# Mutating a nanobody against a Clostridium PemK/MazF toxin

The target was a type II toxin-antitoxin system PemK/MazF family toxin from Clostridium.

Target sequence: MNGTERGMTIKPQQKEVWVAKFPFEENNSQYKIRPVIILGTTLTDDEVEVLDIEEELEEKYLSTKITTHECRQNDKFDTIIVKWREANLNRESIARVSKTIVLERSQLLRKIGDADESDFFNILERYIEYLEEFN

Starting nanobody, numbered sequentially like the target: DVQLQASGGGSVQAGGSLRLSCVASQNNVILFGMGWYRQVPGSQRERVALIRLRKPEYAGSVEGRFTISRDNAKNSIYLQMNNLKPEDSAVYYCRAIGFPNYWGQGTQVTVSS

Folding the sequences together gives this model.
Amino acid sequence: MNGTERGMTIKPQQKEVWVAKFPFEENNSQYKIRPVIILGTTLTDDEVEVLDIEEELEEKYLSTKITTHECRQNDKFDTIIVKWREANLNRESIARVSKTIVLERSQLLRKIGDADESDFFNILERYIEYLEEFN
Amino acid sequence: DVQLQASGGGSVQAGGSLRLSCVASQNNVILFGMGWYRQVPGSQRERVALIRLRKPEYAGSVEGRFTISRDNAKNSIYLQMNNLKPEDSAVYYCRAIGFPNYWGQGTQVTVSS
């Protein structure tokens, strides 16, 4: 057992698809288990390497909800995940960019797969557009 | 209270250069990128330059004249603006794109003909 062996299985990374405890927007005391795509994390590779510590660090994970419900036509930021099969999702899915929240490591339960590069960049660009419109 | 401080604005004649800088005061930010935006009174802010972790992107109107760069050790980004034109006059804002989303305070750039 290696105390520094926290790499791929315990450090969620950008572009990964995970099963997560996703809280209800209005009722944070409850959540649903949903797939999410990780847009980014708070620690850089440099910070992890410099710290060189065995204890787990609390990281934050900006995560976009993935859903199989059809887009309602009023959310222009819903983004189709074209290569959902390659991402190991069970069926056609969308990233609901308007439901992008920060999750804690404990809310990320297990890795499902990796988003295709072009799907990820589409989702990220849509999120940047969302921020430009509403922030 | 995390703040982005933009500085380096000022007045310059057309064809001149300015270098803007922006310093983030916290390092617990989720970053997809940092960028520069500008706003002329009466208009919406427009994206000027965006640097993600690896490569910069520019608005077409500034490509070849402006260069964005990042100094990770200082949590800073810079915008080198060369061959400035009167239409580049604006308040320039820096932004950390991620979470939390931060806008910098703006810095005025004025280019006279």

Every structure and binding effect described here was computed, not measured.

## 1. Positions 29, 54 and 101

When valine 29 to glycine, arginine 54 to serine and asparagine 101 to leucine were introduced into the starting nanobody, predicted binding declined. Neither sequence could be placed reliably on the target, so contacts offered no explanation. The original remained the working design.

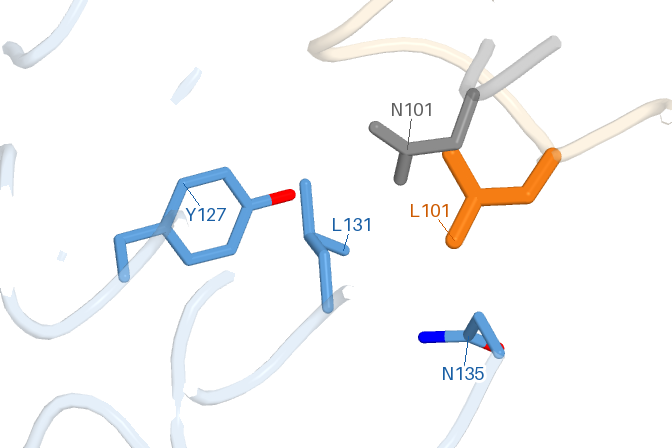
Asparagine 101 to leucine with target Tyr127, Leu131 and Asn135; the old side chain is gray, the new orange and target residues blue. In every panel, a dashed line is a polar contact in that particular model; the text counts only contacts that most of the models share.

## 2. Positions 52 and 55

The takeaway for arginine 52 to isoleucine with lysine 55 to arginine was that predicted binding improved greatly. A credible pose emerged, with Ile52, in the binding loop CDR2, against the target's helical Phe121, Leu124 and Ile128. Binder Arg55 also met Phe121. This hydrophobic surface plausibly suited isoleucine better than charged arginine, although neither mutation was tested alone. This variant became the working design.

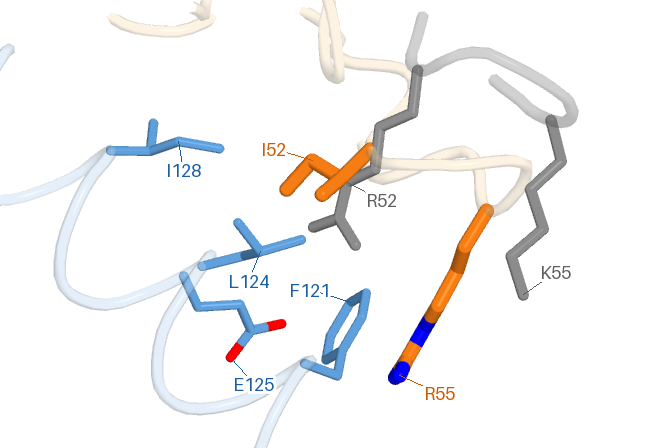
Arginine 52 to isoleucine and lysine 55 to arginine, with target Phe121, Leu124, Glu125 and Ile128.

## 3. Position 30

Introducing isoleucine 30 to glutamate sharply lowered predicted affinity. In CDR1, Ile30 had rested against target Gly40, Thr41, Thr42, Lys60 and Leu62, whereas the variant had no dependable pose and was dropped. The design may have relied on that nonpolar packing at this stage.

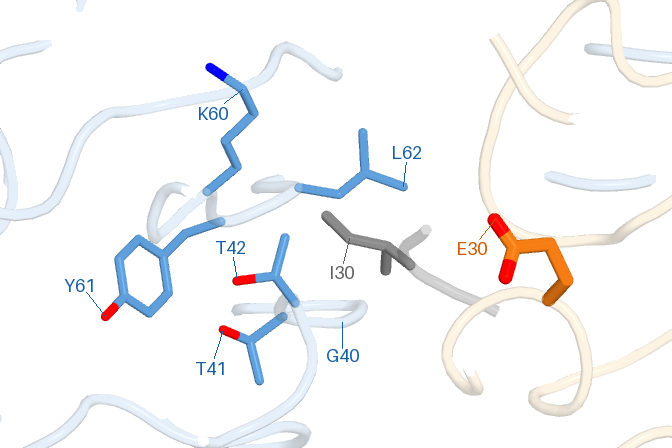
Isoleucine 30 to glutamate, overlaid on the earlier pose, with target Thr41, Lys60 and Leu62.

## 4. Position 97

With isoleucine 97 to leucine in place, modelled binding was much weaker than for the working design. Ile97, in CDR3, had contacted target Ile128, and the variant could not be positioned convincingly. These side chains differ only in branching, and that contact did not explain so large a loss.

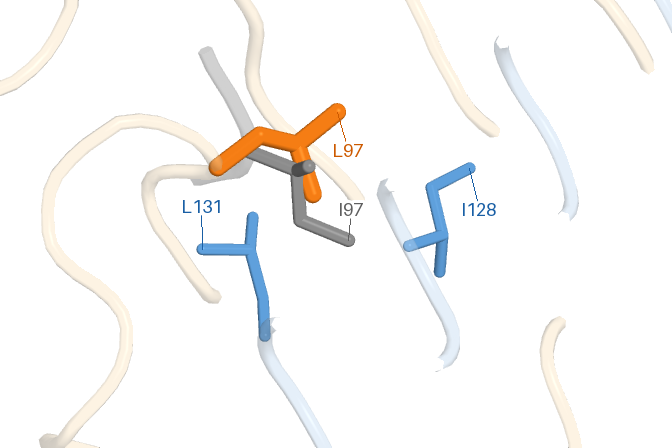
Isoleucine 97 to leucine, with target Ile128 and Leu131.

## 5. Position 32

Checked in silico, phenylalanine 32 to tyrosine looked like a major downgrade. Binder Phe32 had nestled among target Leu62, Leu124 and Tyr127, but no reliable pose survived the mutation. Tyrosine adds a hydroxyl, which was probably hard to accommodate in such hydrophobic surroundings.

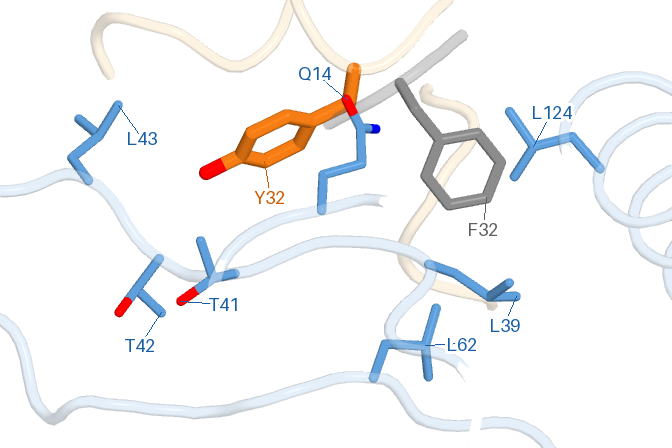
Phenylalanine 32 to tyrosine, overlaid on the earlier pose, with target Leu39, Leu62 and Leu124.

## 6. Positions 29, 57 and 95

When valine 29 to serine, glutamate 57 to glycine and arginine 95 to tyrosine were introduced, predicted binding declined steeply. Binder position 29 lost a light contact with target Thr42, and Gly57 removed a like charge near target Glu125. Binder Arg95 had grazed target Leu131, Glu132 and Asn135, while tyrosine grazed only Leu131.

The pose shifted. Despite new contacts with target Thr41 and Ile128, binder Phe32 left target Leu124 and Tyr127, and binder Ile52 left target Phe121. Those losses may have outweighed any relief of charge repulsion.

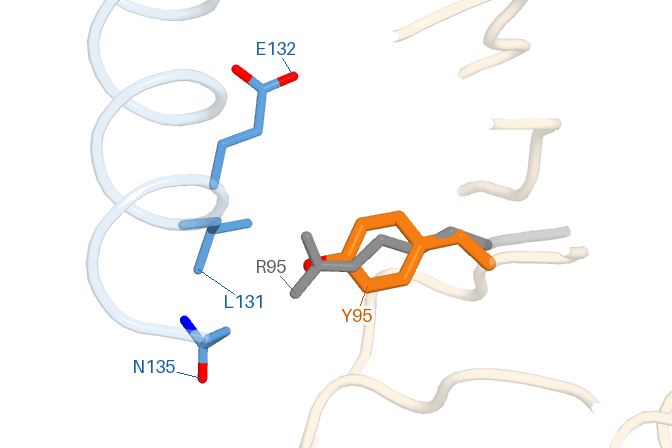
Arginine 95 to tyrosine, with target Leu131, Glu132 and Asn135.

## 7. Positions 53 and 97

For leucine 53 to alanine with isoleucine 97 to leucine, the upshot was that predicted binding deteriorated. Binder Leu53 had packed against target Phe120 and Leu124, whereas the shorter alanine only brushed Gln14 and Phe121. Binder Leu97 scarcely reached target Ile128, although binder Leu50 gained contact there. Thinner packing could explain the decline, but not why it was milder than with Leu97 alone.

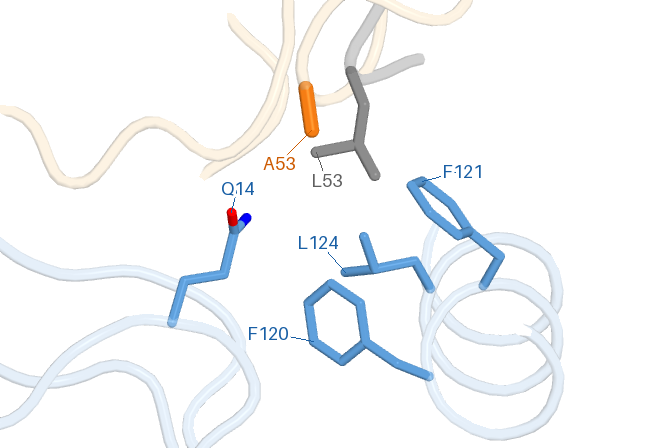
Leucine 53 to alanine, with target Gln14, Phe120, Phe121 and Leu124.

## 8. Positions 32 and 53

Introducing phenylalanine 32 to tyrosine and leucine 53 to glycine greatly lowered predicted affinity and left no trustworthy pose. Both original side chains had contacted target Leu124 and its hydrophobic neighbours. Because the tyrosine had been so damaging alone, the glycine's share was unclear.

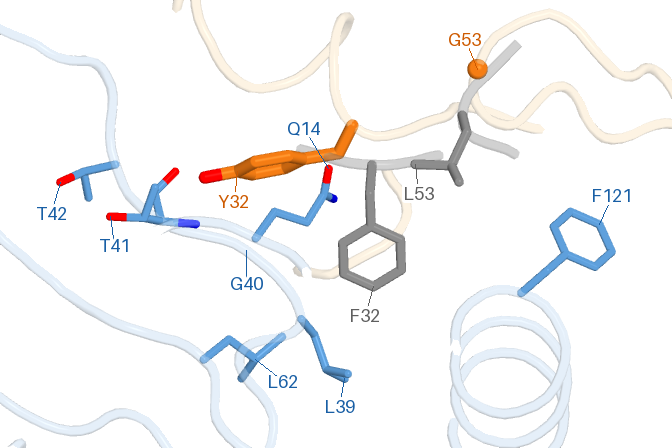
Phenylalanine 32 to tyrosine and leucine 53 to glycine, overlaid on the earlier pose, with target Leu39, Leu62 and Phe121.

## 9. Position 100

With proline 100 to glycine in place, computed binding was stronger, and this variant became the working design. Neither residue made steady contact with the target. Elsewhere, binder Ile30 gained a backbone-to-backbone hydrogen bond with target Thr41, while binder Ile52 and Glu57 reached target Glu125 and Phe121, respectively. Proline restricts a backbone and glycine frees it, so a more flexible CDR3 may have let the other loops settle.

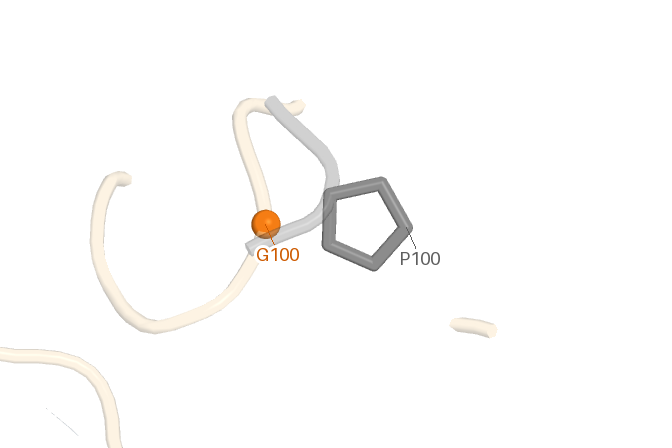
Proline 100 to glycine, with no target residue near enough to draw.

## 10. Positions 30, 97 and 101

Assessed computationally, isoleucine 30 to glutamate, isoleucine 97 to phenylalanine and asparagine 101 to serine looked like an upgrade, and all three were carried forward. Binder Glu30 kept the backbone bond to target Thr41, added hydrogen bonds to that residue, and packed against Gln14 and Gly40 instead of Leu43. Binder Phe97 extended its packing from target Ile128 to Leu131. Binder Ser101 skimmed target Leu131, as asparagine had, and also Asn135.

The backbone of binder Phe99 gained a hydrogen bond to target Tyr127. Meanwhile, binder Arg47 lost a salt bridge to target Glu125, and binder Glu57 left target Phe121. Glu30 had been costly in variant 3, so its effect apparently depended on the surrounding sequence.

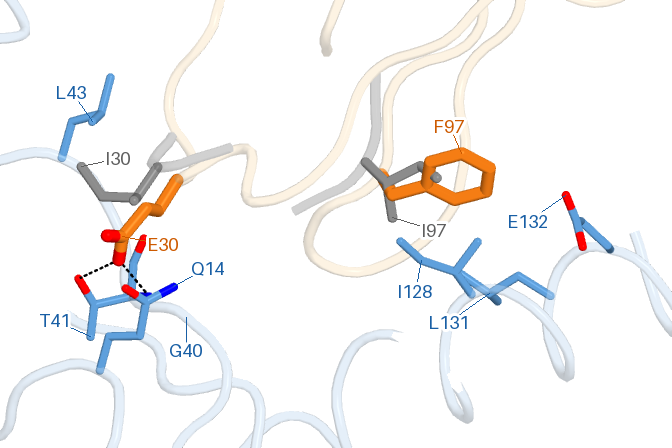
Isoleucine 30 to glutamate and isoleucine 97 to phenylalanine, with target Gln14, Thr41, Ile128 and Leu131.

## 11. Positions 32, 53 and 57

When phenylalanine 32 to glycine, leucine 53 to methionine and glutamate 57 to proline were introduced, predicted binding fell sharply and the pose became uncertain. Binder Phe32 had bridged target Leu39, Leu62, Leu124, Tyr127 and Ile128. Removing its ring was a likely cause, though altered packing at binder position 53 or a stiffer backbone at 57 could have contributed.

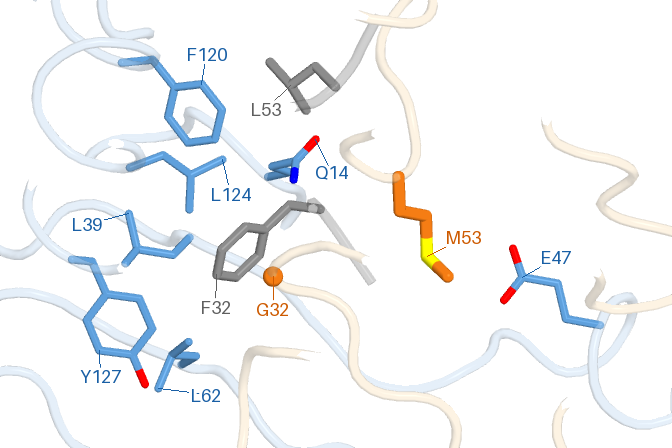
Phenylalanine 32 to glycine and leucine 53 to methionine, with target Leu39, Leu62, Phe120 and Leu124.

## 12. Positions 29 and 32

The takeaway for valine 29 to isoleucine with phenylalanine 32 to leucine was that predicted binding held steady. Binder position 29 still only brushed target Thr41, Thr42 and Leu43. Binder Leu32 retained target Leu39, Leu124 and Tyr127 but lost Leu62 and Ile128, while binder Phe97 gained target Glu132. A sizeable nonpolar side chain thus seemed sufficient at position 32. The working design stayed unchanged.

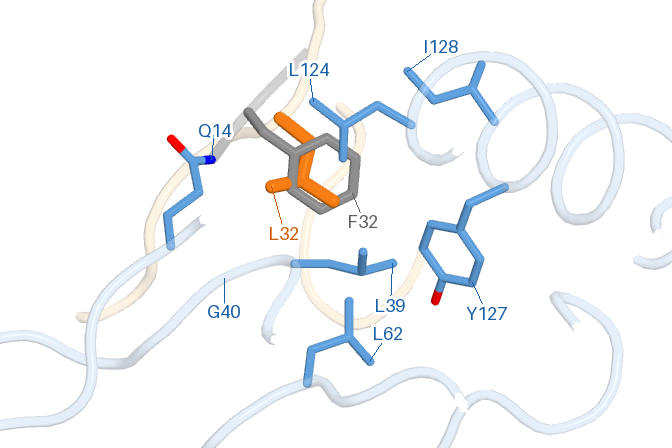
Phenylalanine 32 to leucine, with target Leu39, Leu62, Leu124 and Tyr127.

## 13. Position 26

Introducing glutamine 26 to methionine left predicted affinity about the same, and it was not kept. A glancing contact with target Ile53 disappeared, as did packing between binder Asn28 and target Leu57, suggesting that both were peripheral.

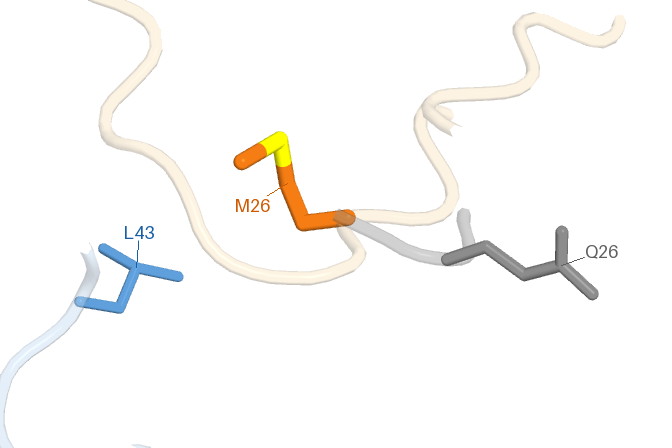
Glutamine 26 to methionine, the old binder overlaid on the new pose, with target Leu43.

## 14. Positions 55 and 99

With arginine 55 to alanine and phenylalanine 99 to tyrosine in place, modelled binding was far weaker than for the working design. Binder Phe99 had sat among target Gly40, Thr41, Thr42, Lys60, Tyr61, Leu62 and Val102. The variant docked differently: its Tyr99 merely grazed target Asn135, and its position 55 moved from target Phe121 to Gln14 and Thr41. The hydroxyl may have fitted phenylalanine's site poorly, but losing the arginine could also have mattered.

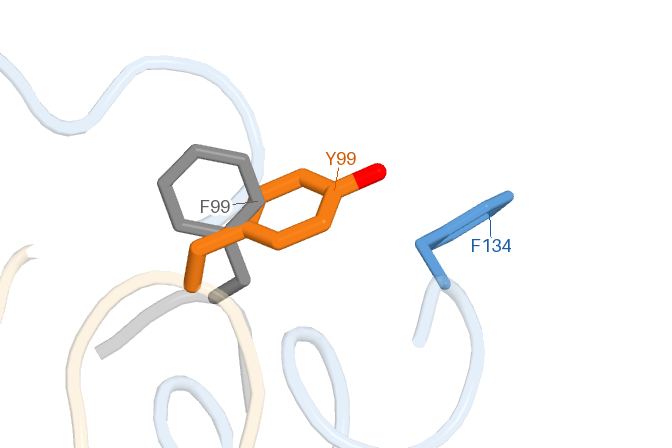
Phenylalanine 99 to tyrosine, the old binder overlaid on the new pose, with target Phe134.

## 15. Position 30

Checked in silico, reverting glutamate 30 to isoleucine looked like a wash, so glutamate stayed. Isoleucine retained the backbone bond to target Thr41 and packing against Gln14, but lacked the extra hydrogen bonds. Binder Asn28 lost target Leu57, and binder Phe32 lost target Leu39 and Leu62. The unchanged prediction suggested that variant 10 owed its gain more to Phe97, Ser101 or both.

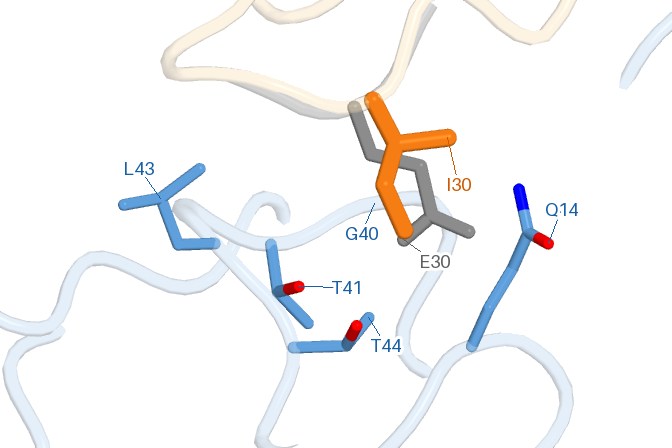
Glutamate 30 to isoleucine, with target Gln14, Gly40 and Thr41.

## 16. Positions 33 and 95

When glycine 33 to phenylalanine and arginine 95 to threonine were introduced, predicted binding declined severely. Binder Gly33 had just reached target Ile128, and the new ring lay against Leu124. Binder Arg95 had hydrogen-bonded to the backbone of target Leu131 and packed against Glu132; threonine did neither. Although other contacts formed, binder Asn28 and Glu30 lost their backbone bonds to target Leu43 and Thr41, perhaps because added bulk displaced CDR1.

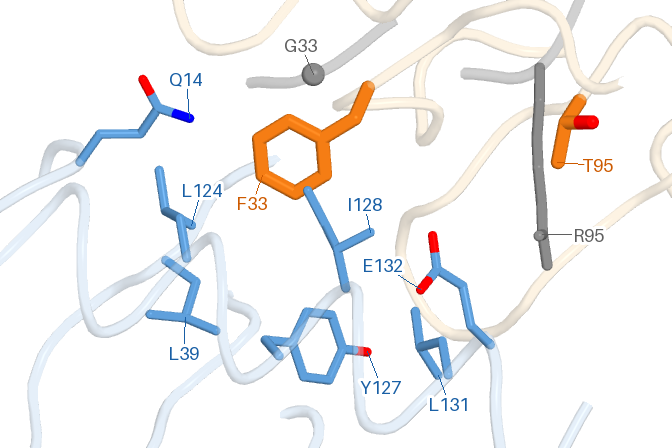
Glycine 33 to phenylalanine and arginine 95 to threonine, with target Leu124, Ile128, Leu131 and Glu132.

## The final design and what the target wanted

Variant 10 was the best overall, with a confidently modelled interface and far better predicted binding than the start. It carried Glu30, Ile52, Arg55, Phe97, Gly100 and Ser101.

Final sequence: DVQLQASGGGSVQAGGSLRLSCVASQNNVELFGMGWYRQVPGSQRERVALIILRRPEYAGSVEGRFTISRDNAKNSIYLQMNNLKPEDSAVYYCRAFGFGSYWGQGTQVTVSS

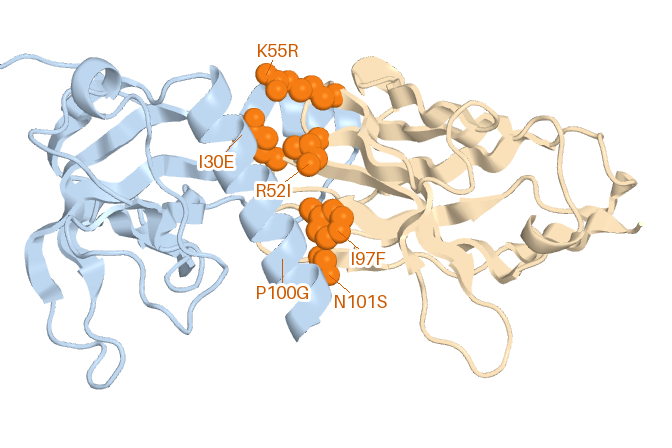
The final complex, with the target pale blue, the binder pale orange and side chains differing from the start as orange spheres.

The predictions favored hydrophobic coverage of the target's helical face from Phe120 to Leu131, supplied by binder Leu50, Ile52, Leu53 and Phe97. They also favored phenylalanine or leucine at binder position 32, Phe99 lodged against the target's strands, and flexible glycine at 100.

Polar contacts framed this modelled core. Binder Asn28 and Glu30 paired backbones with target Leu43 and Thr41, with isoleucine serving about as well at 30. Binder Tyr37, Arg47 and Arg95 gathered around target Glu132, where Arg47 formed a salt bridge.

The predictions argued against tyrosine at binder position 32 and leucine at 97. Less certainly, since these came only in combinations, they disfavored glycine at 32, bulk at 33, small residues at 53, tyrosine at 99 and loss of Arg55 or Arg95.